Side-chain changes in a nanobody designed against the co-chaperone HscB

The starting design was a nanobody modelled against a mostly helical surface of a bacterial co-chaperone HscB C-terminal oligomerisation domain-containing protein. All structures and binding effects described here were computed, with none measured.

Target: MMVSIEVSVGELFDKITILRIKQNKLTDQDQLANVNKELEYLEDKAFSNDPEVNALVEELESINEQLWDIENSKRECESNKDFGSKFIELARNVYIKNDQRAKIKKMINIITKSGIIEEKDYTKY

Starting nanobody: QVQLQESGGGLVQAGGSLRLSCAASGSIDIDDFQTWYRQAPGKQREWVATMLIALRPRYASSVEGRFTLSRDNAKNTVYLQMNSLKPEDTAVYYCNLFEDDGEYWGQGTQVTVSS

Predicted complex (target, then binder):
Amino acid sequence: MMVSIEVSVGELFDKITILRIKQNKLTDQDQLANVNKELEYLEDKAFSNDPEVNALVEELESINEQLWDIENSKRECESNKDFGSKFIELARNVYIKNDQRAKIKKMINIITKSGIIEEKDYTKY
Amino acid sequence: QVQLQESGGGLVQAGGSLRLSCAASGSIDIDDFQTWYRQAPGKQREWVATMLIALRPRYASSVEGRFTLSRDNAKNTVYLQMNSLKPEDTAVYYCNLFEDDGEYWGQGTQVTVSS
Repeated sequence: MMVSIEVSVGELFDKITILRIKQNKLTDQDQLANVNKELEYLEDKAFSNDPEVNALVEELESINEQLWDIENSKRECESNKDFGSKFIELARNVYIKNDQRAKIKKMINIITKSGIIEEKDYTKY
Repeated sequence: QVQLQESGGGLVQAGGSLRLSCAASGSIDIDDFQTWYRQAPGKQREWVATMLIALRPRYASSVEGRFTLSRDNAKNTVYLQMNSLKPEDTAVYYCNLFEDDGEYWGQGTQVTVSS
């Protein structure tokens, strides 16, 4: 069963970039089959010829890849019970990168005149 | 209220160079997204270049290799170095800042490239 919802253009591209990362990082064939199916469906919906949007989507993918690597590095620290300066820096980078991710998604929404623009309000640092 | 001031436009012969400046005032953080657009008479505004977070510039294919973004954080100013100028680069160039509260635009600076 499929459910349809309306999402912002920025949210759609964010999900696509995460799926592209999974496609490159996962090795389990059943997981890859699920990722590939979803990615094909979403890429059919998210076509853009705007080079400005494409540049922002590339930056969004780069940020999501950094978040993926940060999460894995934090899990390595947890496995080694290493909660020192490396762990603290990784934890700080999570919200720094998520703030950058939110800003890029909002810019994509403005440029594409998205009917939905997600808002976030974070304590500034 | 944010104000942006472009400068450095003018008349130049084909093959020449110009450097545009975009100075920000008020509470703008120069590390936010700063974009150059241009608009020739009778044409739609087109994207030229964007300075993204962490000083990552991106360029339209029509200007890549000829135009270079740079930044002076102390002066809160972004520069667009335009080399090997062509008549099709003739346009009003606009500095745009995008932050959480919205878009801000300068008034534009005219660049005219004669053949």

Numbering runs sequentially along each chain, without an antibody scheme, and all substitutions are in the binder. Its framework residues Y37 and W47 lay against target E52, and CDR2 reached target A55, E59 and Q100. CDR1 and CDR3 covered the stretch from target K103 to I110.

The first mutant combined D32L, F33M, T50V and D100Y. In CDR1, D32 had formed a salt bridge with target K103, while F33 lay against target L56, K103, I104 and M107. T50 had grazed target E52, and the backbone of D100 had hydrogen-bonded to target K106. The set was predicted to be severely damaging. No reliable pose emerged, leaving the cause uncertain.

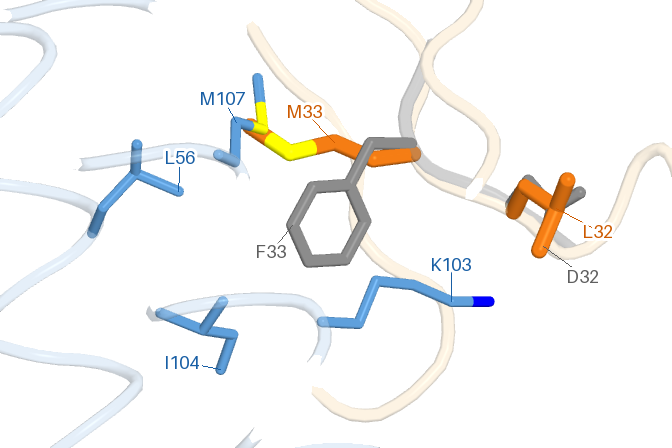
F33M and D32L are overlaid on the earlier pose near target L56, K103, I104 and M107, with old side chains gray, new ones orange and target residues blue. These views use one predicted model apiece and draw its polar contacts as dashes; the text follows the consensus of the predictions, so the two can differ.

R56Y, R58Y and D100P replaced an arginine paired with target E59, another resting on target A55, and the backbone contact with target K106. This mutant underperformed badly in silico and could not be placed confidently. Losing the charge pair may have hurt, as may proline's lack of a backbone NH.

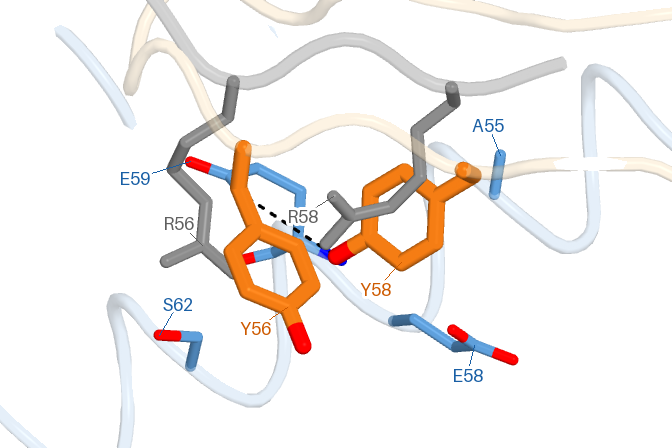
R58Y and R56Y are shown with target A55, E58, E59 and S62.

D32I, L52T, R56E and F98L altered the salt bridge to target K103, two contacts with target E59, and a CDR3 ring lying across target K106, M107 and I110. The modelled interaction got much weaker. T52 still met target E59, but I32 hardly reached target K103 and L98 kept only target M107. Binder E56 put a negative charge beside target E59, probably turning attraction into repulsion.

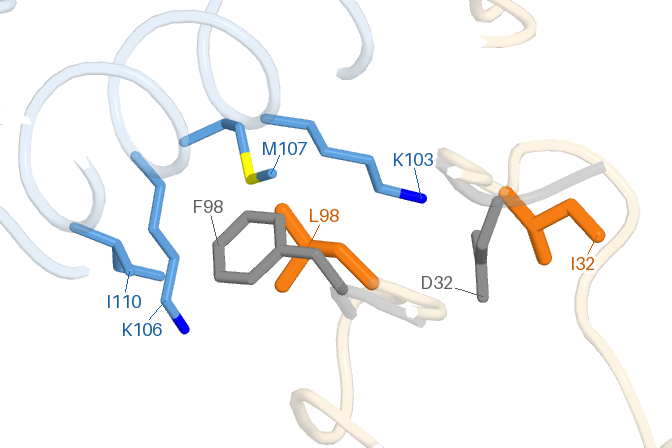
F98L and D32I are shown with target K103, K106, M107 and I110.

R56M, F98L and D100H again changed the partner of target E59, the CDR3 ring and the residue bonded to target K106. The result was computed to be highly unfavorable. The pose shifted, and although H100 kept the backbone bond, M56 found no lasting partner and L98 lost target K106. Even without repulsion, giving up the arginine and the ring appeared costly.

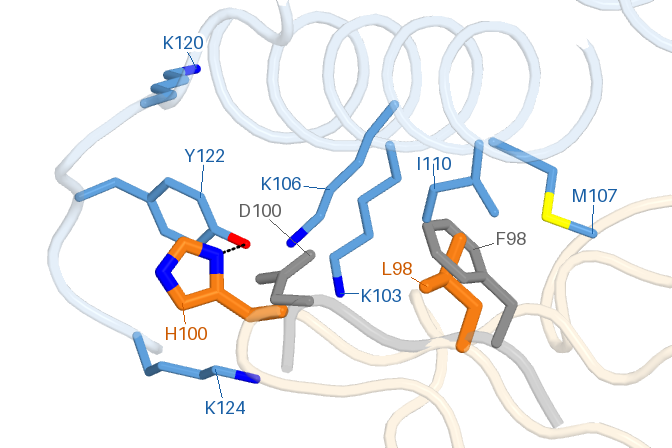
F98L and D100H are shown with target residues including K103, K106, M107 and I110.

F33E, I53T and F98Y changed both phenylalanines touching target M107 and the isoleucine touching target Q100. They were expected to reduce affinity sharply. The model gave no dependable pose, but polar groups may have been poorly suited to this partly hydrophobic surface.

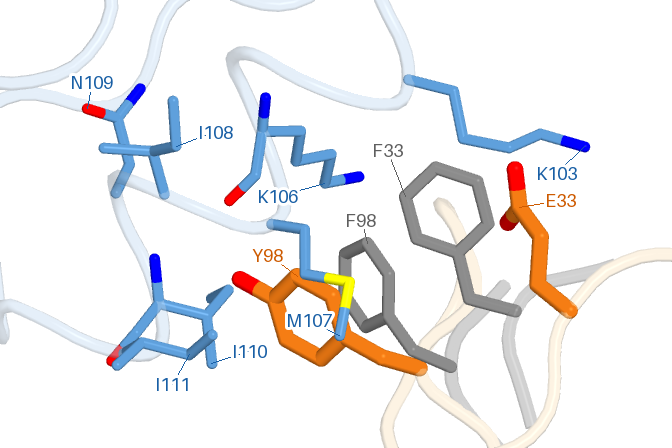
F98Y and F33E are overlaid on the earlier pose near target K103, K106, M107 and I110.

F33Y, L52I and F98E changed the same two rings and the leucine against target E59. The modelled interaction weakened greatly. The nanobody sat differently, with Y33 on target K106 and I110, I52 on target K103 and M107, and E98 paired with target K106. That salt bridge apparently could not replace the original packing.

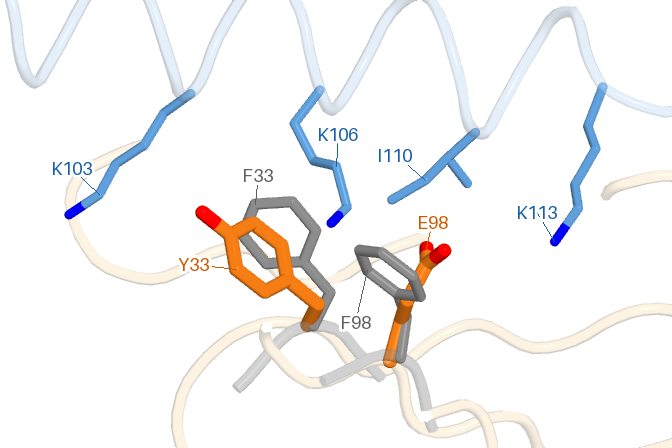
F33Y and F98E are shown near target K103, K106, I110 and K113, with the old binder overlaid on the new pose.

Next came F33V, Q34P, I53F and E103F. F33 had occupied the patch around target M107, Q34 had no stable contact, I53 had touched target Q100, and E103 had only brushed target I110. The mutant outperformed the start in silico and became the best design so far. V33 kept only target M107, but F53 spread over target E59, I63, Q100, K103 and I104, while F103 covered target M107, I110 and I111. P34 made no lasting contact, and binder D100 paired with target K124. The new rings probably buried more nonpolar surface, although no substitution was tested alone.

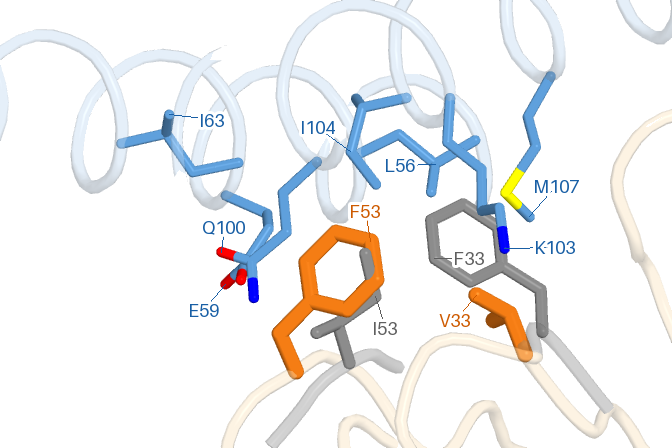
I53F and F33V are shown with target L56, E59, I63, Q100, K103, I104 and M107.

On that background, L52A, R58Y and E99Q replaced residues that touched target E59, rested on target A55 and skimmed target K103, respectively. The combination was predicted to be advantageous and was carried forward as the best design so far. A52 retained its contact, while Q99 had none. Y58 lay along target A55, E58 and E59 and hydrogen-bonded to the last, plausibly contributing through both ring and hydroxyl. Binder D31 also gained packing with target Q100, and R56 a hydrogen bond to target S62. R58Y had appeared in the second mutant too, so a poor combination need not condemn each member.

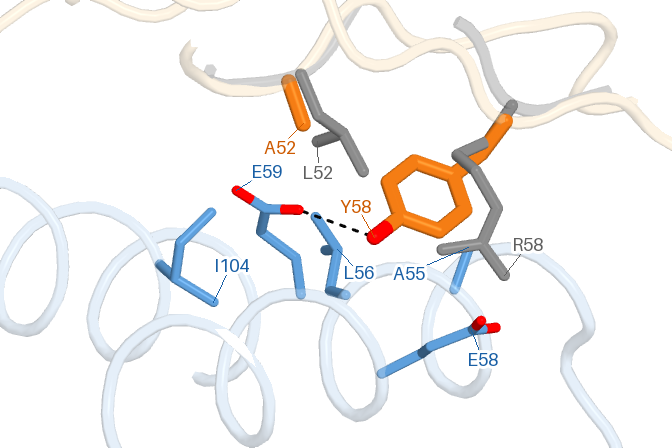
R58Y and L52A are shown with target A55, L56, E58, E59 and I104.

D29S, D31L, L55D and D100N changed two residues without stable contacts, along with D31, bonded to target Q100 and K103, and D100, by then paired with target K103. They were predicted to be tolerated, without gain, and were not kept. L31 met target D99 and Q100, and N100 bonded to target K124. Binder D32 lost its salt bridge, but D101 paired with target K103 and K106, suggesting that nearby acids could substitute for one another.

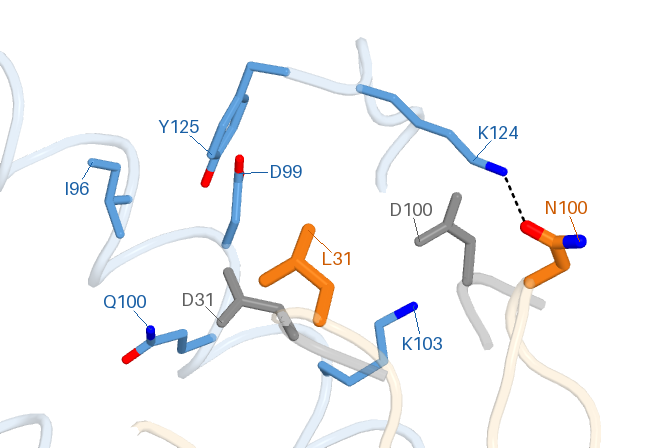
D31L and D100N are shown with target D99, Q100, K103 and K124.

T35H, F53L, Y58Q and F103M changed a threonine grazing target E52 and the three added rings, which lay around target I63, A55 and I110. A large drop in affinity was expected. H35 made only glancing contacts, L53 lost target I63, Q58 kept only target A55, and M103 only target I110. The replacements probably covered too little surface.

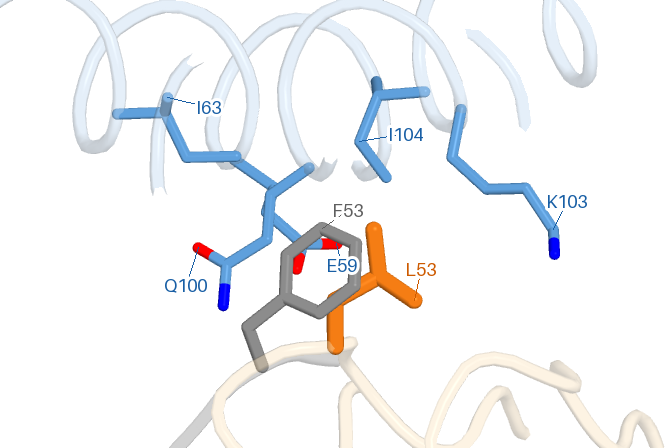
F53L is shown with target E59, I63, Q100, K103 and I104.

Y58P, D101S and F103W replaced the tyrosine bonded to target E59, an aspartate skimming target K106, and the ring on target M107, I110 and I111. The modelled interaction got weaker. W103 kept all three partners and S101 had none, while P58 retained only target A55, making the missing tyrosine a likely cause.

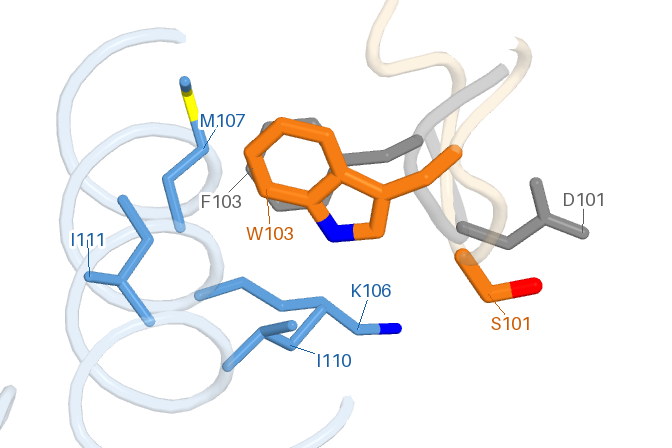
F103W and D101S are shown with target K106, M107, I110 and I111.

D29S, A54G and G102E involved residues with no lasting target contact. The change was computed to be about neutral and was not adopted. The new residues stayed out of contact too. Binder D32 and D100 lost their salt bridges to target K103 as D101 gained one to target K106, again suggesting adaptable pairing.

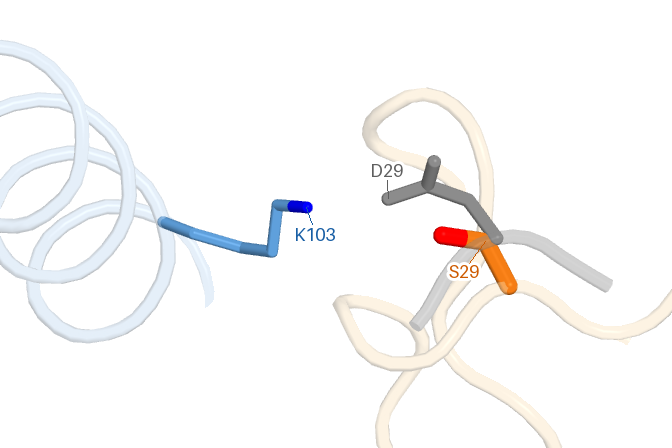
D29S is shown with target K103.

F53L, R56T and F98W changed the ring beside target I63, the arginine holding target E59 and S62, and the ring spanning target K103, K106, M107 and I110. This mutant underperformed heavily in silico. L53 retained just target Q100 and I104, and T56 scarcely reached target E59. W98 gained target I111 but lost both lysines, and its bulk may explain why binder F103 lost target M107.

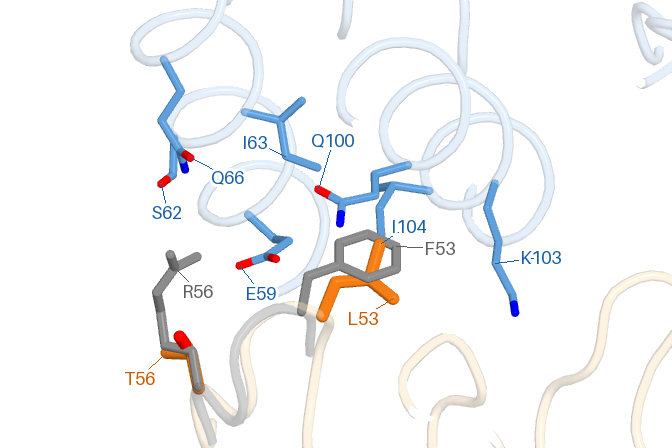
F53L and R56T are shown with target E59, S62, I63, Q100, K103 and I104.

Y58I, F98M, D100E and F103M replaced the tyrosine on target E59, both CDR3 rings on target M107, and an acid paired with target K103. The outcome was computed to be unfavorable. In a shifted pose, I58 touched target A55 and L56, M98 touched target M107, I110 and I111, and M103 only target I110. E100 paired with target K106 but approached the like-charged target E119. Hydrophobicity alone seemed insufficient to replace the rings.

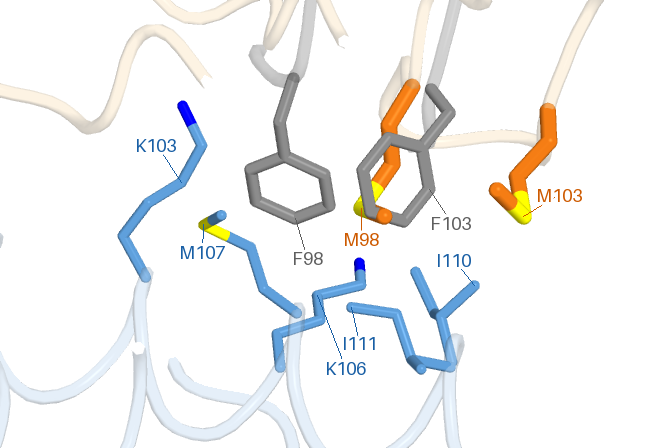
F98M and F103M are shown with target K103, K106, M107, I110 and I111.

F53I, Y58D and F98Y altered both CDR2 rings touching target E59 and the ring across target K106 and M107. The prediction was that they were very damaging. With no trustworthy pose, repulsion between binder D58 and target E58 and E59 remained only a possibility.

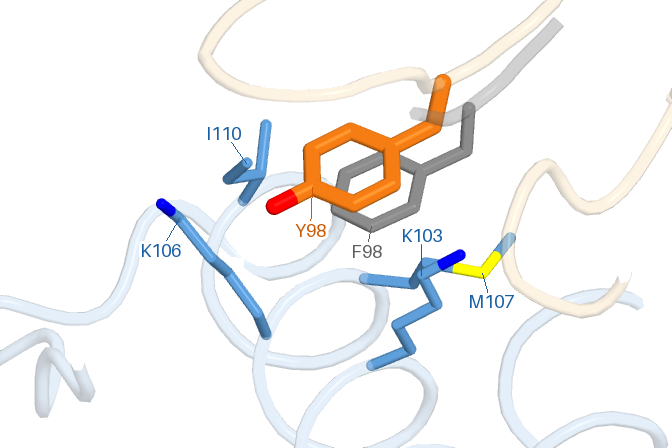
F98Y is overlaid on the earlier pose near target K103, K106, M107 and I110.

V33I, Y58L, D100Y and D101N changed residues that contacted target M107, E59, K103 and, faintly, K106, respectively. They were expected to reduce affinity. I33 and N101 behaved like their predecessors, and Y100 met target K106 and Y122. L58 held only target A55, so the lost tyrosine contacts, and perhaps the lost acids, may have outweighed the new packing.

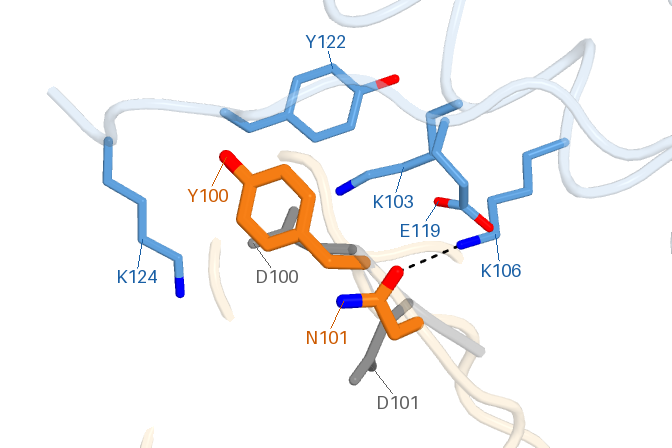
D100Y and D101N are shown with target K103, K106, E119, Y122 and K124.

F53Y, R56I and D101E changed the ring beside target I63, the arginine paired with target E59, and the acid grazing target K106. The modelled interaction became weaker. Y53 no longer packed against target E59 or K103, and I56 had no stable partner. E101 paired with target K106 close to target E119, which seemingly did not offset those losses.

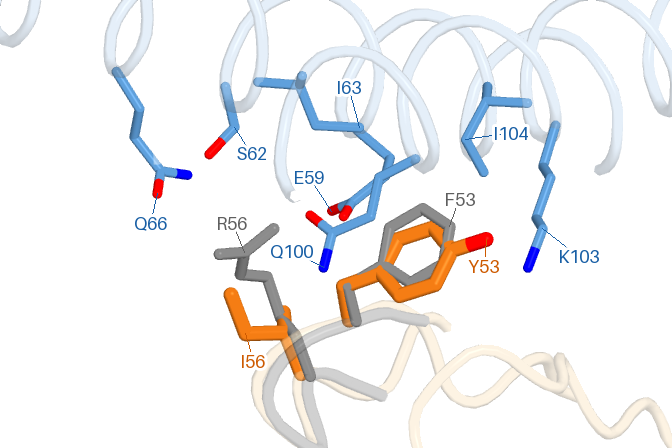
F53Y and R56I are shown with target E59, S62, I63, Q100, K103 and I104.

The best design overall was the eighth mutant, carrying F33V, Q34P, L52A, I53F, R58Y, E99Q and E103F. It outperformed the start in silico, with a confidently predicted interface.

Final nanobody: QVQLQESGGGLVQAGGSLRLSCAASGSIDIDDVPTWYRQAPGKQREWVATMAFALRPYYASSVEGRFTLSRDNAKNTVYLQMNSLKPEDTAVYYCNLFQDDGFYWGQGTQVTVSS

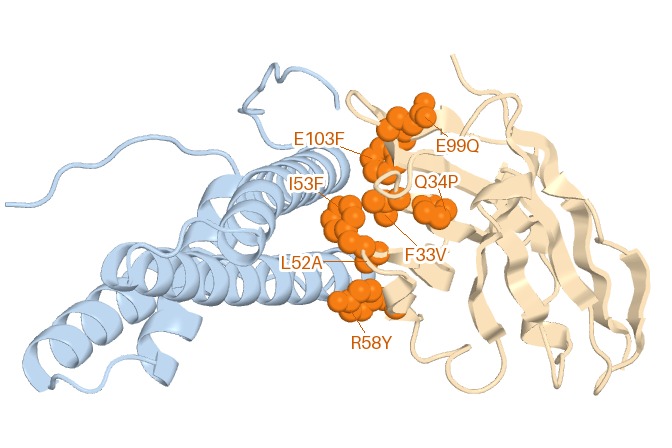
The final complex is shown with the target pale blue, the binder pale orange and side chains that differ from the start as orange spheres.

For this target, the predictions favored broad aromatic packing: binder F53 against target I63, Q100 and I104, F98 and F103 around target M107 and I110, and Y58 along target A55, E58 and E59. They also favored binder R56 opposite target E59, with a small hydrophobic residue sufficing at position 33 alongside the new rings. Binder Y37 and W47 sat by target E52 but were never varied. Acids near target K103 and K106 appeared useful, though their exact positions seemed flexible. The predictions argued against shrinking the rings, replacing F98 or R56, and placing negative charge beside target E59. Because substitutions always came in groups, these preferences remained inferences about each position.